The target is a polymerase nucleotidyl transferase domain-containing protein from Halobacteria.

Target sequence: MNVLGSNGLVVESLESNQRLVQINRDRLCVPDDPILRIPQPEYHRPVKAAVEELREKISDVVGVILYGSVARGEADRRSDIDLWVLTRSGRAEGQREANAVARDLEEVSFDGDRYAYDIDVEAVQAIPTYTEDIREIVVSGIPIYKTSDFETVENLLLEEGGNDE

Starting minibinder sequence: HRRRRTRRLTARLGGKRYRIRLTQDGDRIIADVTVTDADGVERDYTFEYDRATMPGLFGADPADAVRRAALTAAVQEIFPDVDFRVVVR

The two are predicted to dock like this:
Amino acid sequence: MNVLGSNGLVVESLESNQRLVQINRDRLCVPDDPILRIPQPEYHRPVKAAVEELREKISDVVGVILYGSVARGEADRRSDIDLWVLTRSGRAEGQREANAVARDLEEVSFDGDRYAYDIDVEAVQAIPTYTEDIREIVVSGIPIYKTSDFETVENLLLEEGGNDE
Amino acid sequence: HRRRRTRRLTARLGGKRYRIRLTQDGDRIIADVTVTDADGVERDYTFEYDRATMPGLFGADPADAVRRAALTAAVQEIFPDVDFRVVVR
């Protein structure tokens, strides 16, 4: 039965998300897509698909940041797509869902290529504990999805980091 | 009195002022934080930390404890329904 191994059908539906945008989206709002900030265009579709699945499967997502070599435009075929997910709660369940998203998407081809994902989920309670690591992700990454609360977190971390050496 | 230490410090973060009283007794750290916003409205928080179970929260530098307490209160201000609080009183 191809259904278990046909995560491509689900991701093909996610890949056709662009067709929906072309047909029905308010074209006045299209230019601000954060996916377009990713320097290497081959990562646009696999990153978009991952973030859409993460937002669907994980409850209470505050924000999603792409970081690492893909965000810097330095990725090669050995590179993982590094994603960081901030949630209000449910870190362990969120991480389990993120791992499932990664496994499913690693079976999907985008324009003939497969991609590896490394997705970390953190709850907002982790911010005071891992401040420096989180600030590094915020400074160097691309926020693919963010809420207004995430924007406040970003500002907090950047202001606090201005006093760190 | 014996190994118990209390420090009082202030910090500014995100346009708010944090007045912090840290009481440390071994690995137990209690932070009483008063947050004052731009309108002068004050909110009080009490956080308890255990260095034995949270080794990354406070480094060897006492200034880290103050910074972490201010950050905890700042995050609580953004997410008021999230459970940071450990009621000690």

All structures and binding effects described here are predicted by computation; none is measured in the lab.

The first candidate changes the starting binder by L57F/V75R/F84Y. Loop residue L57 has no steady target contact, V75 in the binder's helix rests on target V124 and I127, and loop residue F84 lies against target Q125 and P128. Predicted affinity falls sharply, and the candidate cannot be placed reliably on the target. A charged arginine facing hydrophobic side chains is a plausible cause, though the substitutions are not separated.

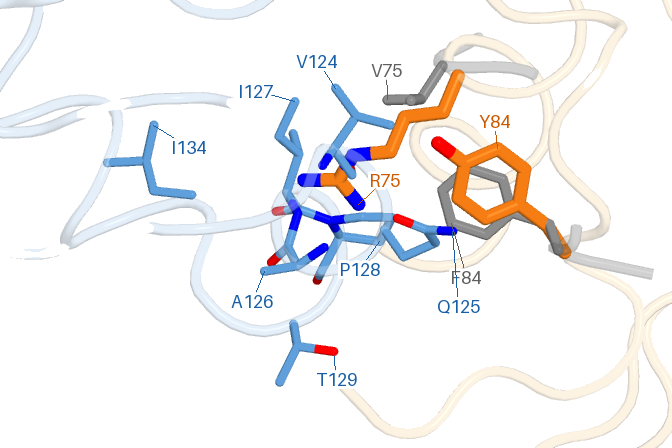
V75R and F84Y laid onto the parent's pose near target V124, Q125, I127 and P128, with old side chains gray, new ones orange and target residues blue. In every panel, a dashed line is a polar contact in that particular model; the discussion ignores those that don't recur across predictions.

The starting design remains the parent for A74L, which replaces a helix alanine touching target L156. This candidate is predicted to bind more weakly. The leucine still meets target L156, but binder L13 loses that contact and binder G14 loses its backbone hydrogen bond to target E159. The extra bulk probably displaces the neighboring strand and loop.

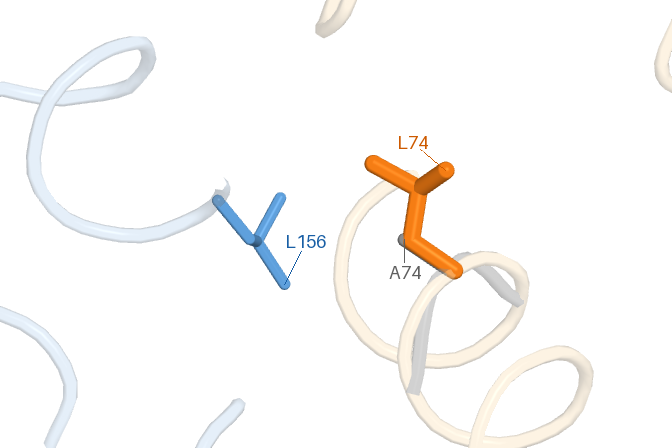
A74L beside target L156.

A52R alters a loop residue with no lasting target contact. Predicted affinity is essentially unchanged, and the parent stays. The arginine finds no partner on the target either.

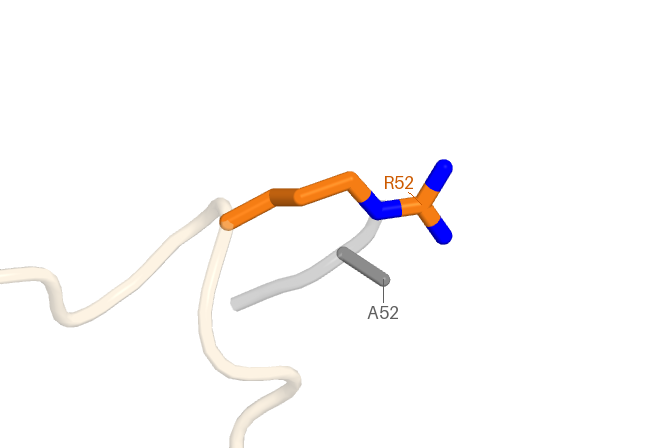
A52R with the old binder laid onto the new pose and no target residue close enough to draw.

D25E lengthens an acidic side chain on the binder's second strand, off the interface. The candidate is predicted to bind about as well as the parent and is not kept. The glutamate preserves the charge and also stays clear of the target.

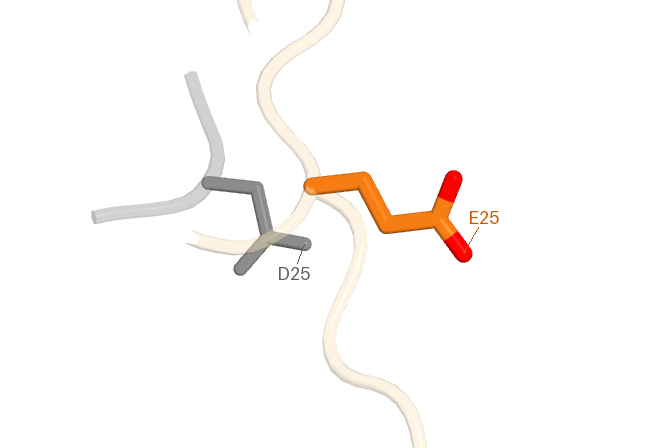
D25E, with no target residue within drawing range.

R67S/R68E/L71V changes the binder's helix. R67 forms salt bridges with target E160 and D164, R68 hydrogen-bonds to the backbone of target P128, and L71 sits against target P128, T131, L156 and E160. Much weaker binding is predicted, with no dependable placement. Removing positive charge and adding a glutamate near an acidic surface likely hurts, as may shortening the leucine.

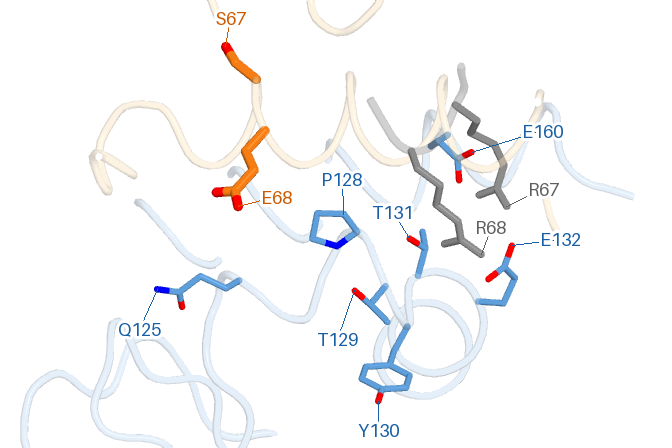
R68E and R67S laid onto the parent's pose near target P128, T131, E132 and E160.

In R68A/D81Q/V82L, the old R68 bonds to the backbone of target P128, D81 has no steady partner, and loop residue V82 touches target V124 and Q125. Predicted affinity drops steeply. A68 only grazes target P128, Q81 brushes target R88, and L82 contacts R88 in place of the valine's partners. Alanine cannot supply the side-chain hydrogen bond, which may explain part of the loss.

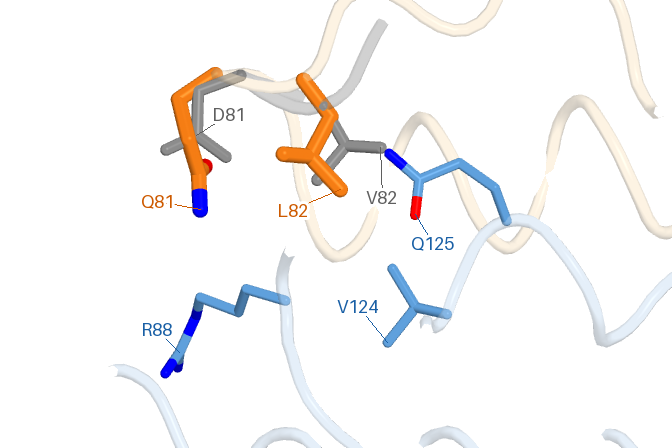
V82L and D81Q near target R88, V124 and Q125.

R67L/R68K/A74Y replaces the same helix arginines, which engage target E160, D164 and P128, along with the alanine against target L156. The candidate is predicted to bind far more weakly, and its position on the target is uncertain. Leucine cannot form salt bridges, and tyrosine may crowd a site where even leucine fits poorly.

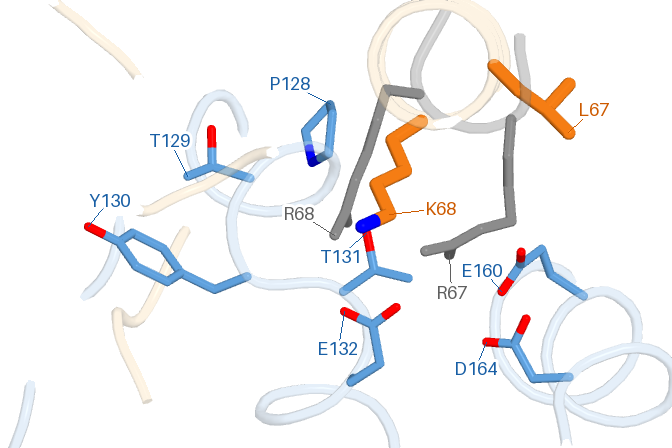
R68K and R67L laid onto the parent's pose near target P128, E132, E160 and D164.

Y49F/F58K/D64Q involves a strand, a loop and the helix, at positions without steady target contacts. Predicted affinity rises, and this candidate becomes the parent. The new residues also stay off the target, while binder P55 gains contact with target T129 and binder R68 settles against target P128. The effect seems indirect, perhaps through loop shape or a more positive charge facing an acidic target.

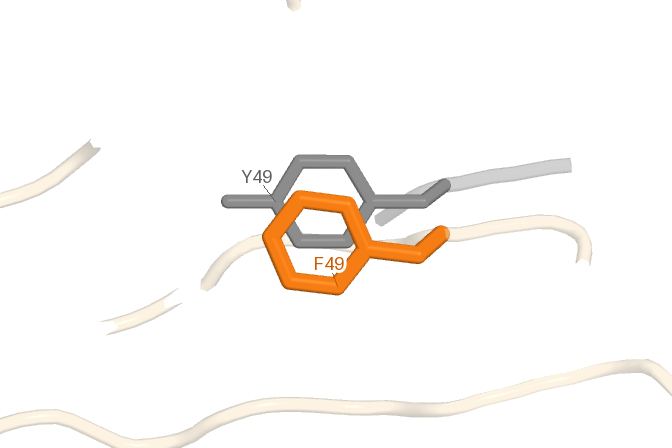
Y49F, with no target residue near enough to show.

T72V/D83S/F84Y is built on this new parent, where helix residue T72 touches target P128, D83 makes a backbone hydrogen bond with target Q125, and F84 covers target Q125 and P128. Weaker binding is predicted. V72 and Y84 keep their neighbors, and the tyrosine adds a hydrogen bond to the backbone of target Q125. However, S83 hardly reaches Q125, the binder shifts, and its P55 leaves target T129. These losses apparently outweigh the added bond.

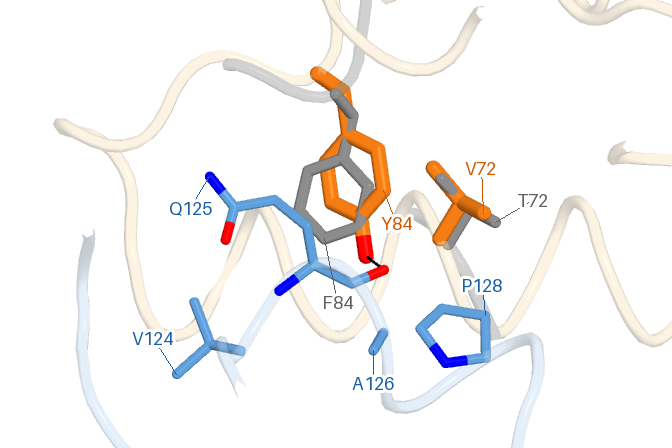
F84Y and T72V near target V124, Q125 and P128.

L13F/L71F/F79L exchanges hydrophobic residues. Strand residue L13 touches target L156 and E160, L71 touches target P128, T131 and E160, and loop residue F79 nestles among target V62, R88, V124, D149 and V153. Predicted affinity falls a long way, and no reliable binding arrangement emerges. The new rings may be too bulky, while leucine may underfill the site of F79.

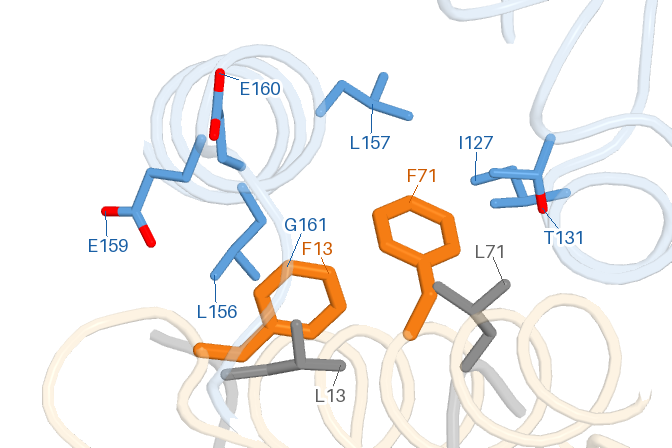
L71F and L13F near target T131, L156, E159 and E160.

L13V/R68E/V82N affects L13 on target L156 and E160, R68 at target P128 and T129, and V82 on target V124 and Q125. This candidate is predicted to bind much more weakly and lacks a trustworthy placement. The charge reversal is again a suspect, although a shorter residue at 13 and a polar one at 82 could each cost hydrophobic contact.

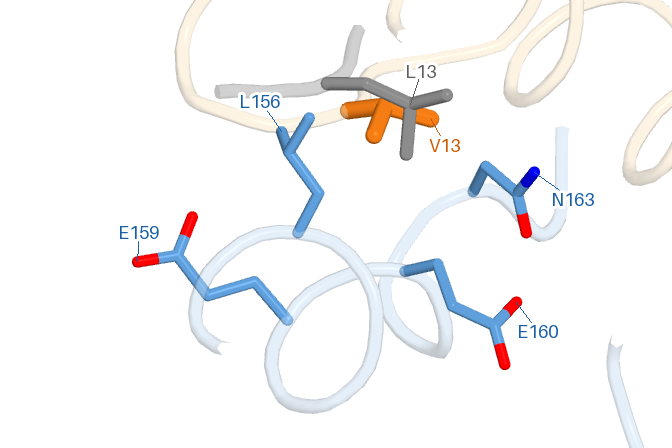
L13V near target L156, E159, E160 and N163.

G14N adds a side chain to a loop glycine whose backbone hydrogen-bonds to target E159. Predicted affinity holds about level, so the parent is retained. The asparagine preserves the bond and touches target L156. The position evidently has room for a modest side chain but gains little from it.

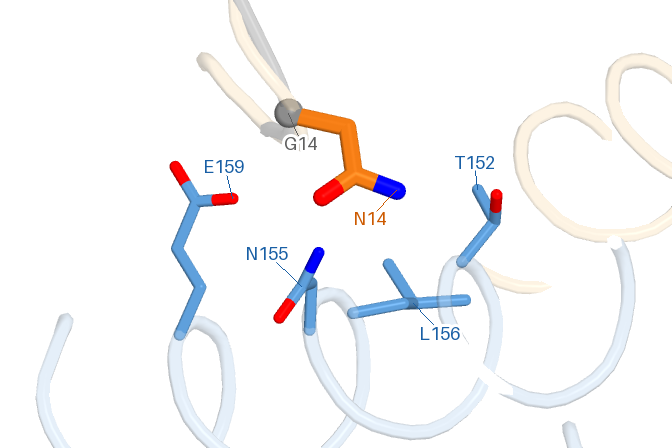
G14N near target N155, L156 and E159.

F79L on its own removes the ring lodged among target V62, R88, V124, D149 and V153. Predicted affinity falls sharply. The leucine reaches only target V124 and Q125, and the binder shifts. Its R67 picks up target L157 and the E159 backbone, and its R68 bonds to target T131, but its G14 loses the bond to E159 and its L71 leaves target P128 and E160. This single substitution suggests that the ring anchors the whole interface.

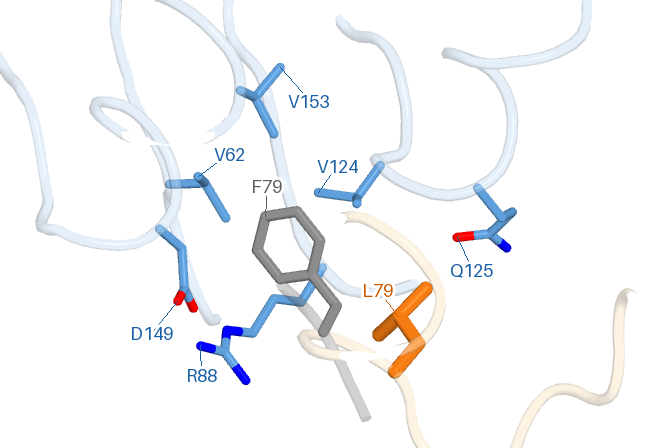
F79L among target V62, R88, V124, Q125, D149 and V153.

In R12I/G14F/R68K, the old R12 has no steady contact, G14 bonds to target E159, and R68 engages target P128 and T129. The candidate is predicted to bind more weakly. I12 stays off the target, and K68 hydrogen-bonds to target T131 and the P128 backbone. F14 lies on target N155, L156 and E159 without the backbone bond, and binder L71 replaces binder L13 against L156. The bulky ring may distort this loop, though its effect is not isolated.

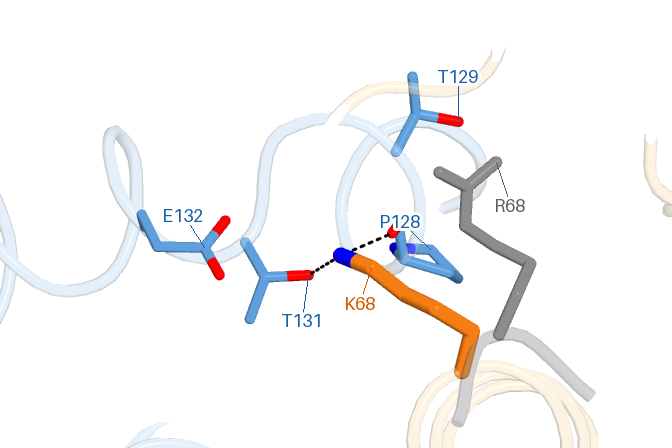
R68K near target P128, T129, T131 and E132.

Y18F/D61S/V75L changes strand and loop residues that lack steady contacts, plus the helix valine now resting on target I127 and P128. Tighter binding is predicted, making this the parent. F18 and S61 stay off the target, and L75 keeps the valine's partners. Binder M54 takes over from P55 at target T129, and binder R68 gains contact and a hydrogen bond with target T131. Binder R67 loses its salt bridge to target E160, and binder L71 leaves target P128. Leucine may fill the hydrophobic patch better, but the credit belongs to the set.

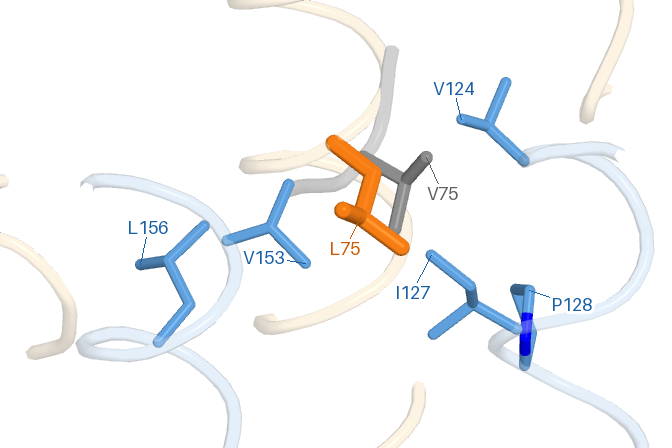
V75L near target V124, I127, P128, V153 and L156.

A63M/V82A/F84A changes a helix residue with no steady contact, together with V82 on target V124 and Q125 and F84 on those residues and target P128. The predicted loss of affinity is large. M63 makes no lasting contact, and both alanines merely skim the target, probably too small to cover this patch.

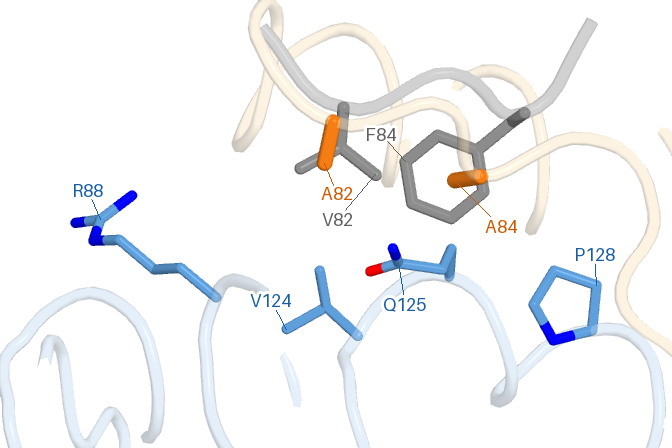
V82A and F84A near target R88, V124, Q125 and P128.

V66A trims a helix residue that has no steady target contact. The candidate is predicted to bind more tightly and is kept. The alanine has no steady partner either, so its contacts do not explain the gain.

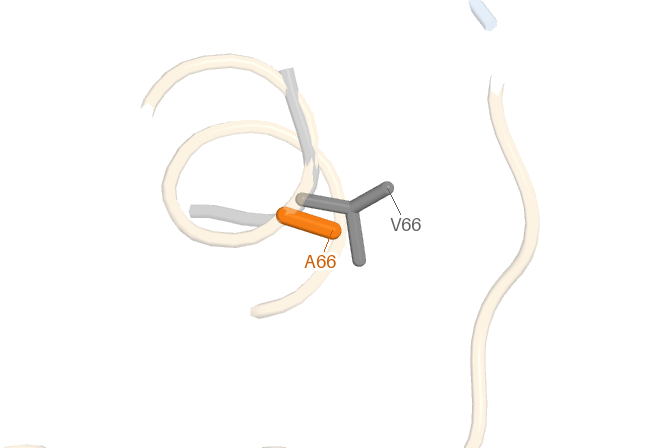
V66A, with no target residue close enough to draw.

This last candidate is the best overall, carrying Y18F/Y49F/F58K/D61S/D64Q/V66A/V75L. It has a confidently modelled interface and is predicted to bind far more tightly than the starting design.

Final sequence: HRRRRTRRLTARLGGKRFRIRLTQDGDRIIADVTVTDADGVERDYTFEFDRATMPGLKGASPAQAARRAALTAALQEIFPDVDFRVVVR

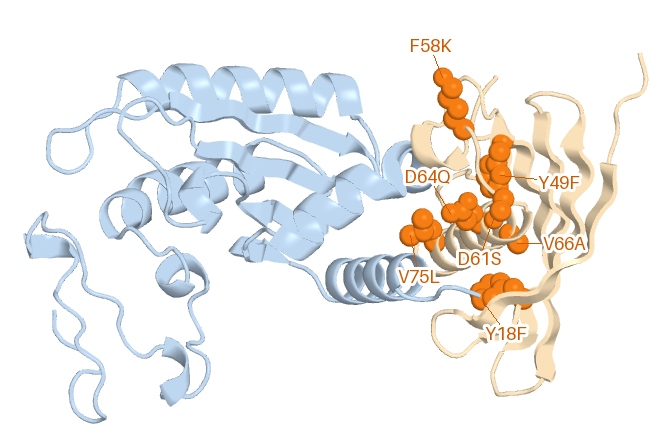
The final complex, with the target pale blue, the binder pale orange and side chains that differ from the start as orange spheres.

Against this target, the predictions favor a hydrophobic face anchored by binder F79, whose ring sits among target V62, R88, V124, D149 and V153 and is poorly replaced by leucine. They favor leucine at binder 75 against target I127 and P128, leucines at 13 and 71 against target L156 and E160, and a small residue at 74. Binder V82 and F84 supply hydrophobic cover for target V124 and Q125.

The preferred polar contacts come from arginines at binder 67 and 68. In the final model, R67 bonds to the backbone of target E159 and E160, while R68 bonds to target P128 and T131 and forms salt bridges with target E132 and E160. Glycine or asparagine at binder 14 preserves a backbone bond to target E159.

The predictions disfavor bulk at binder 74 and loss of the ring at 79. Negative charge at 68, arginine at 75, a large ring at 14 and alanines at 82 and 84 also look unfavorable, though they appear only in combinations. Positions outside the interface deserve attention too, since every retained substitution except V75L lies at one.